The target was PhnG, a protein of the bacterial phosphonate C-P lyase system: MKPDTMASSSMQPGITSRKRWMSVLAYAGSARLAEALARLAPPPSFEHVRPPEVGMVMVRGRADGNGGRFNLGEMTMTRCTVALPDGFIGHGYVTGRDKAHAELAAVFDALLQDPGRNPGLMDSVIIPLEREQLAARRAQNEKTAATRVNFFTMVRGED

The starting design was a 73-residue minibinder: MKKVTAKILLRILEQFAPLAADLGDEIKKQVKEIEKLIYKFAKAEGNKKKQEKLKRKIYKKLDSIFIEALENA

Modelled complex:
Amino acid sequence: MKPDTMASSSMQPGITSRKRWMSVLAYAGSARLAEALARLAPPPSFEHVRPPEVGMVMVRGRADGNGGRFNLGEMTMTRCTVALPDGFIGHGYVTGRDKAHAELAAVFDALLQDPGRNPGLMDSVIIPLEREQLAARRAQNEKTAATRVNFFTMVRGED
Amino acid sequence: MKKVTAKILLRILEQFAPLAADLGDEIKKQVKEIEKLIYKFAKAEGNKKKQEKLKRKIYKKLDSIFIEALENA
Repeated sequence: MKPDTMASSSMQPGITSRKRWMSVLAYAGSARLAEALARLAPPPSFEHVRPPEVGMVMVRGRADGNGGRFNLGEMTMTRCTVALPDGFIGHGYVTGRDKAHAELAAVFDALLQDPGRNPGLMDSVIIPLEREQLAARRAQNEKTAATRVNFFTMVRGED
Repeated sequence: MKKVTAKILLRILEQFAPLAADLGDEIKKQVKEIEKLIYKFAKAEGNKKKQEKLKRKIYKKLDSIFIEALENA
């Protein structure tokens, strides 16, 4: 398996990397993804396998230490599947009803599976969005902590 | 619009199955069930109503696996 050790098995991104960028794409919103797509030259071509469609999915929770599962209810999701001319198939799953968001997420998921495109798109699209999402989460935590202290004192909104 | 073939559905399943591999025997059963539905889809060539019904059933099961895999990431 010498050739696979070199590069072949690493040509396809790992499961953890794909879960990472799919999560980032799901939280990014359609405006930011549309801007990122518009910067690509040439623009990618793709075909719909599953056109964007809004539907309901069952959300399941986990019980505590034993890992049991239970139904929390239904959630509206929009989903899309696209194929690139070279055969990469991408999937977008986003909460809500934003069909453009689901389509853009699917397109980027397909592009990111291509080892030739992956490093550039990770650096220029995924990592910056991820950094913004983490910063927003951190800022929300700081507001929550300040608010907790502050129902005994004054605290101003940050933005 | 790309025509959905059994080959495409199998490729989609191949992408989803590793994402869910850590979720245990229940998911492995669902993957096998989806494989059987894809086989039925292939055998239903020429029957558009049956193929469409099978495709929607396959997608519903794939969506369920996919969302569970992401929730456990």

The site spanned a set of target strands, which presented nonpolar and aromatic groups (Val49, Ile89, His91, Tyr93) alongside arginines (Arg50, Arg79), and a neighboring helix bearing Lys19 and Met22. The binder met it with its terminal loops and its first and third helices. All structures and binding effects described here come from a model and are not experimental results. Each trial made one mutation in the reference, meaning the best design up to that point.

Trial 1 changed glutamate 68, in the binder's third helix, to isoleucine, and predicted affinity fell. The glutamate had lain against target Arg69 and formed a salt bridge with it, whereas isoleucine only grazed Arg60. Binder Ile12 picked up a contact with target Ile89, but the lost charge pair probably mattered more. The starting design remained the reference.

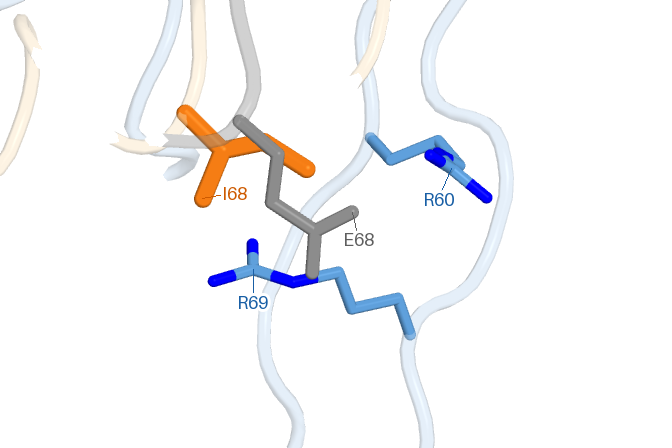
Glutamate 68 to isoleucine, with the old side chain in gray, the new one in orange and target Arg60 and Arg69 in blue. The close-ups each come from a single predicted structure, whose polar contacts are dashed; the description keeps to bonds found in a majority of the models.

In trial 2, valine 4 to alanine, in the N-terminal loop, was computed to be unfavorable. Valine had rested on target Val49, while alanine made no lasting contact. Binder Lys2 also lost touch with target Ala83, although Ile12 again reached Ile89. A methyl group was apparently too short to hold this loop against the strand, and valine stayed.

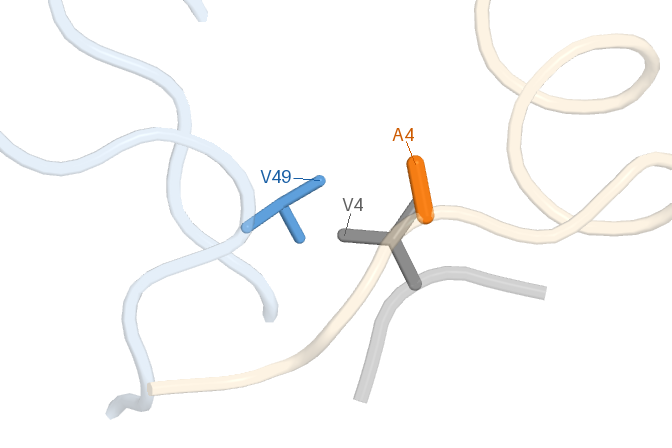
Valine 4 to alanine, with target Val49.

Trial 3 mutated leucine 70, in the third helix, to glutamate, and the binder was predicted to bind more weakly. Leucine had packed against target Lys19 and Met22. With glutamate, the binder shifted, and the new side chain merely brushed target Arg148 and Val155. Binder Phe66 gained a contact with Phe151, but Leu19 lost its backbone hydrogen bond to target Lys19, and Glu68 and Ala73 lost their packing on Arg69 and Lys19, respectively. The cost of burying a carboxylate beside a methionine could explain the movement. Leucine was retained.

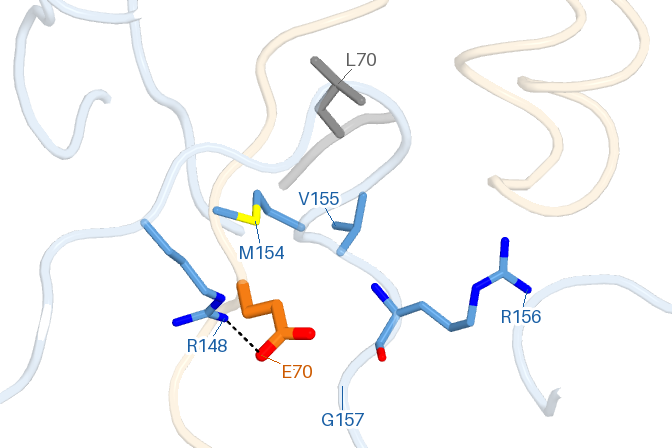
Leucine 70 to glutamate, with the old binder overlaid on the new pose near target Arg148 and Met154 through Gly157.

Trial 4 changed tyrosine 59, also in the third helix, to tryptophan, and predicted affinity rose. Tyrosine had packed only on target Arg50. Tryptophan kept that contact and extended to Val49 and Thr81, suggesting that its larger ring covered surface the tyrosine had left open. Binder Ile12 also met Ile89, as it had in two unfavorable trials, so that contact was a less persuasive explanation. The Trp59 design became the reference.

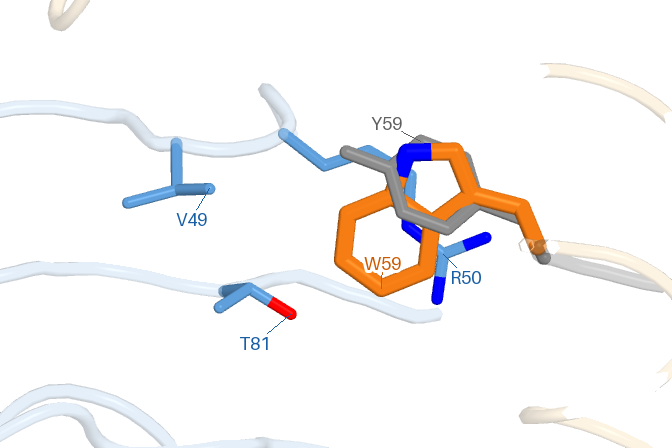
Tyrosine 59 to tryptophan, with target Val49, Arg50 and Thr81.

Phenylalanine 66 to isoleucine, in trial 5, left predicted affinity about the same. The ring, on the third helix, had touched target Met22 and Tyr93, and the shorter isoleucine reached only Tyr93. Elsewhere, binder Phe16 traded Tyr93 for Arg18, and Asn72 met target Arg62. An aromatic ring therefore seemed dispensable here, but the reference was unchanged.

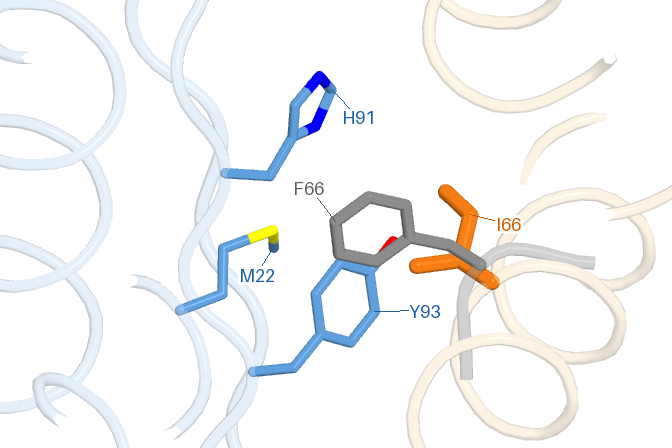
Phenylalanine 66 to isoleucine, with target Met22, His91 and Tyr93.

Trial 6 replaced lysine 2, in the N-terminal loop, with isoleucine and was computed to be roughly neutral. Packing on target Val49 and Ala83 disappeared, while packing on Glu47 and the hydrogen bond to His48 survived. That bond joined the two backbones, which may explain why the side chain mattered little. The mutation was not kept.

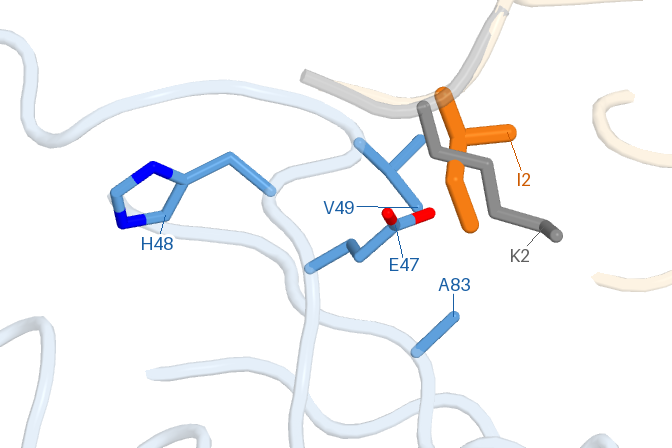
Lysine 2 to isoleucine, with target Glu47, His48, Val49 and Ala83.

In trial 7, arginine 11 to lysine, in the first helix, was expected neither to help nor to hurt. Both long, basic side chains lay against target Ile89 and hydrogen-bonded to the backbone of Gly87, so lysine appeared to do the same job. Binder Leu70 gained a contact with target Phe152, and Phe16 lost one with Tyr93. Arginine remained.

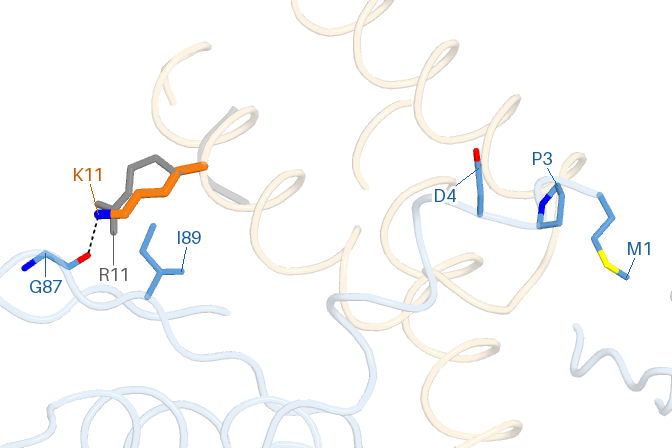
Arginine 11 to lysine, with target Met1, Pro3, Asp4, Gly87 and Ile89.

Trial 8 changed aspartate 63, in the third helix, to valine, making the design far less likely to bind, by the model. Aspartate had formed salt bridges with target Arg50 and Arg79, and had both touched and hydrogen-bonded to Tyr93. With valine, the binder could no longer be placed reliably. Valine offers neither a charge nor a side-chain hydrogen bond acceptor, so it presumably left this polar cluster without a partner. The mutation was discarded.

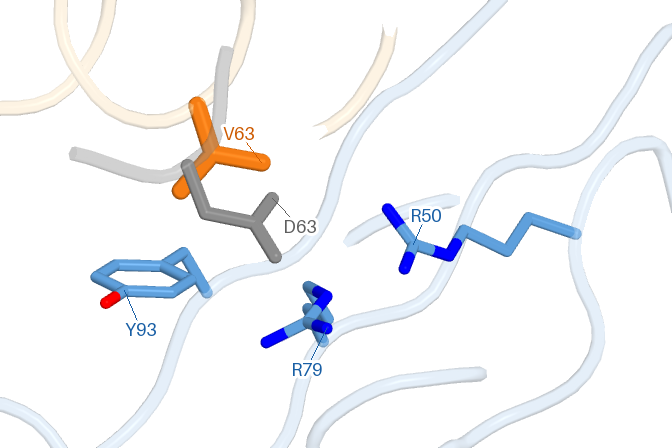
Aspartate 63 to valine, with target Arg50, Arg79 and Tyr93.

Trial 9 mutated phenylalanine 66 to methionine, and the binder was predicted to bind more tightly. Methionine touched target Met22 and Tyr93, just as phenylalanine had, and binder Ile12 lost its contact with Ile89, so the contacts alone did not explain the gain. A flexible, unbranched chain may have fitted between the two target residues better than either a rigid ring or the branched isoleucine. The design with Trp59 and Met66 became the reference.

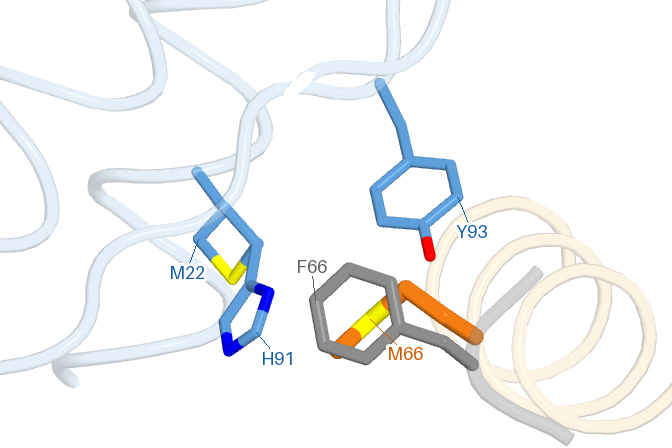
Phenylalanine 66 to methionine, with target Met22, His91 and Tyr93.

Trial 10 tested arginine 11 to lysine in this new background, and predicted affinity held about level. This time lysine kept the packing on target Ile89 but not the hydrogen bond to Gly87, and binder Glu26 lost contact with target Arg69. Neither lost interaction seemed to contribute much. Arginine stayed.

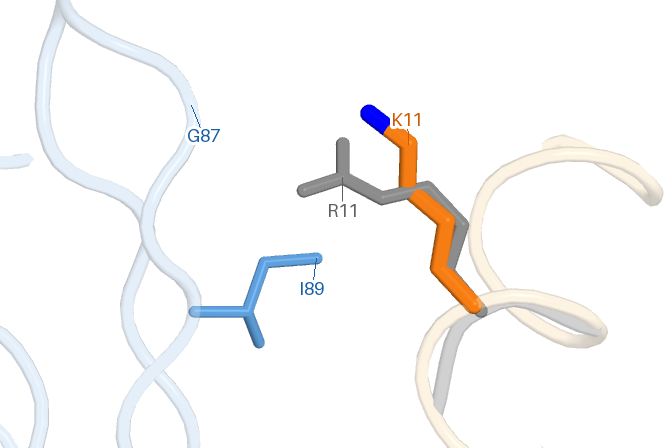
Arginine 11 to lysine, with target Gly87 and Ile89.

Glutamate 71 to glutamine, near the end of the third helix, was computed to make little difference in trial 11. Glutamate had only skimmed target Val59, whereas glutamine hydrogen-bonded to the backbone of Arg60. Binder Glu26 again left Arg69. A new hydrogen bond often just replaces one to water, which may be why no gain appeared. The reference stood.

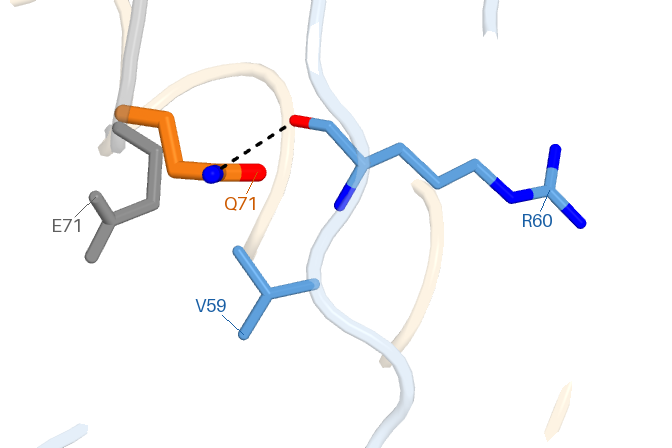
Glutamate 71 to glutamine, with target Val59 and Arg60.

Trial 12 introduced aspartate 63 to valine alongside Trp59 and Met66, and predicted affinity fell sharply. With the carboxylate that had joined target Arg50, Arg79 and Tyr93 removed, the model again found no trustworthy placement. Methionine at 66 evidently could not compensate, and aspartate was retained.

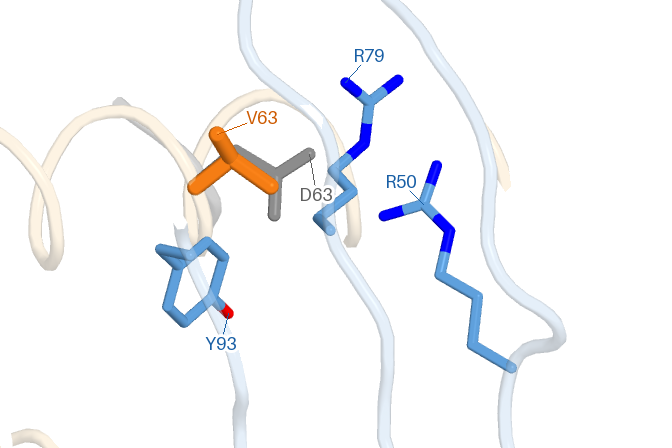
Aspartate 63 to valine in the Met66 background, with target Arg50, Arg79 and Tyr93.

In trial 13, lysine 40 to glutamate left the design about as likely to bind, by the model. Neither side chain at this second-helix position made steady contact with the target, so the reversed charge had no obvious partner to affect. It was not adopted.

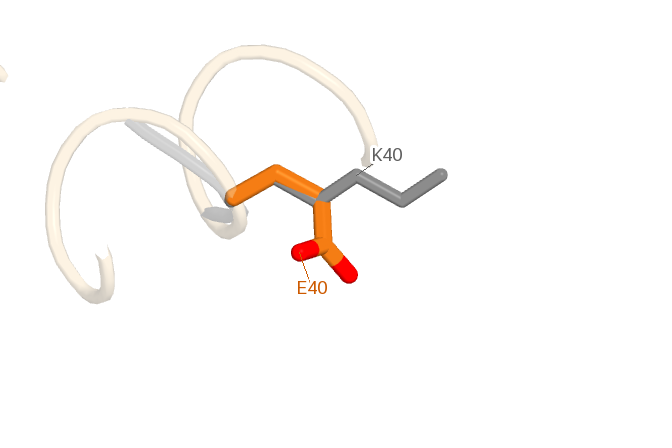
Lysine 40 to glutamate, with no target residue close enough to show.

Trial 14 changed glutamate 35 to arginine, with no clear effect on predicted affinity. This second-helix position also stayed clear of the target before and after the mutation, and glutamate was kept.

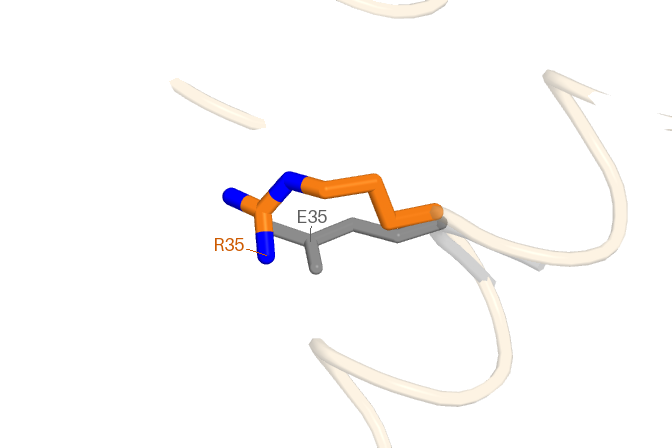
Glutamate 35 to arginine, with no target residue near enough to draw.

Aspartate 25 to proline, in trial 15, was computed to be about neutral. Neither residue engaged the target. Proline often disrupts helices, but its place near the start of the second helix probably made it tolerable. The reference did not change.

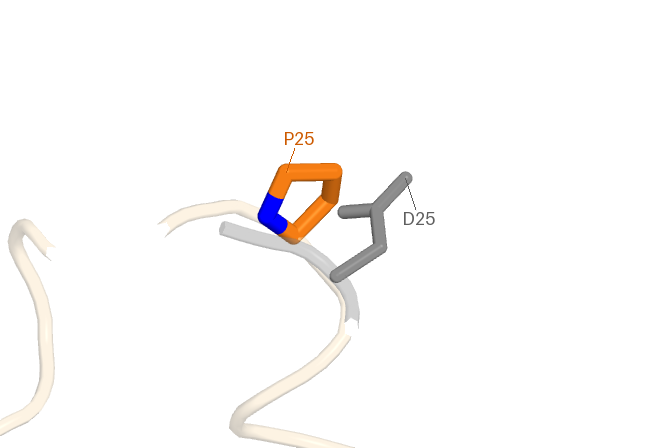
Aspartate 25 to proline, with no target residue in range to display.

Trial 16 mutated alanine 21, in the first helix, to serine, and predicted affinity hardly moved. Alanine had made no persistent target contact, and the added hydroxyl found none, so alanine remained.

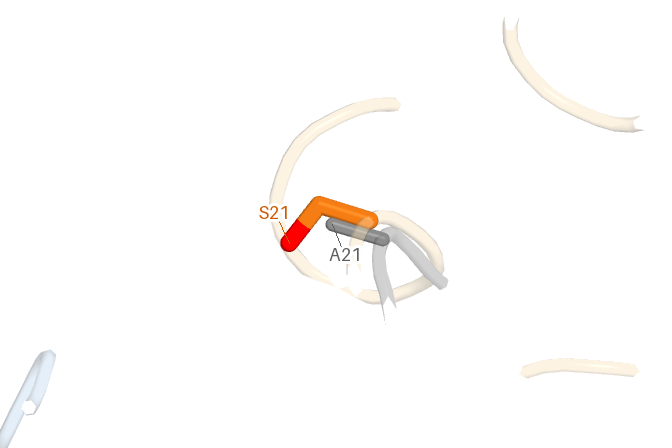
Alanine 21 to serine, with no target residue close enough to include.

In trial 17, methionine 1 to glutamine was expected to have little effect on binding. Methionine had rested on target His48 and Pro51, and glutamine kept only Pro51. Packing at this probably mobile chain end seemed to count for little, and the mutation was not carried forward.

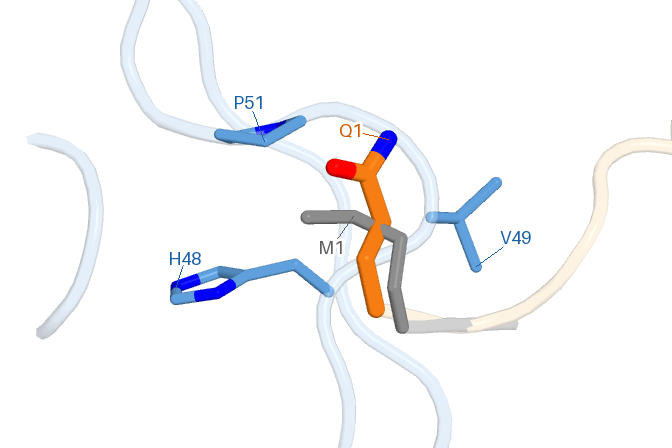
Methionine 1 to glutamine, with target His48, Val49 and Pro51.

The best design overall came from trial 9 and combined tyrosine 59 to tryptophan with phenylalanine 66 to methionine. It was predicted to bind far more tightly than the starting design, and its interface was modeled with confidence.

Its sequence was: MKKVTAKILLRILEQFAPLAADLGDEIKKQVKEIEKLIYKFAKAEGNKKKQEKLKRKIWKKLDSIMIEALENA

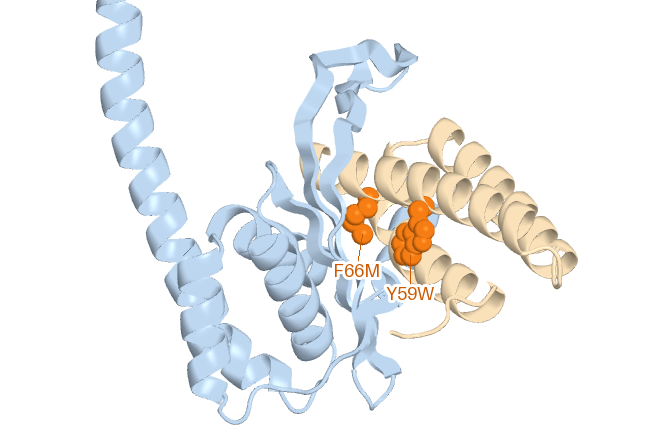
The final complex, with the target in pale blue, the binder in pale orange and the mutated Trp59 and Met66 side chains as orange spheres.

The predictions favored an interface carried largely by the binder's third helix. They called most strongly for aspartate at 63, facing target Arg50, Arg79 and Tyr93, and also preferred glutamate at 68, facing Arg69. Around these charges they favored a broad aromatic ring at 59 over Val49, Arg50 and Thr81, a flexible nonpolar chain at 66 against Met22 and Tyr93, and leucine at 70 on Met22. At the N-terminus, position 4 did better with a nonpolar group large enough to reach Val49. Binder Gln15, hydrogen-bonded to target Ile89, His91 and Gln113, and Ile67, packed on Val57, Met77 and Tyr93, were part of the interface but went untested. The substitutions tried at 1, 2, 11 and 71, and at the noncontacting positions 21, 25, 35 and 40, made little computed difference. The changes to avoid, by the model, were replacing the acids at 63 or 68 with branched nonpolar residues, putting a negative charge at 70, and shrinking the side chain at 4.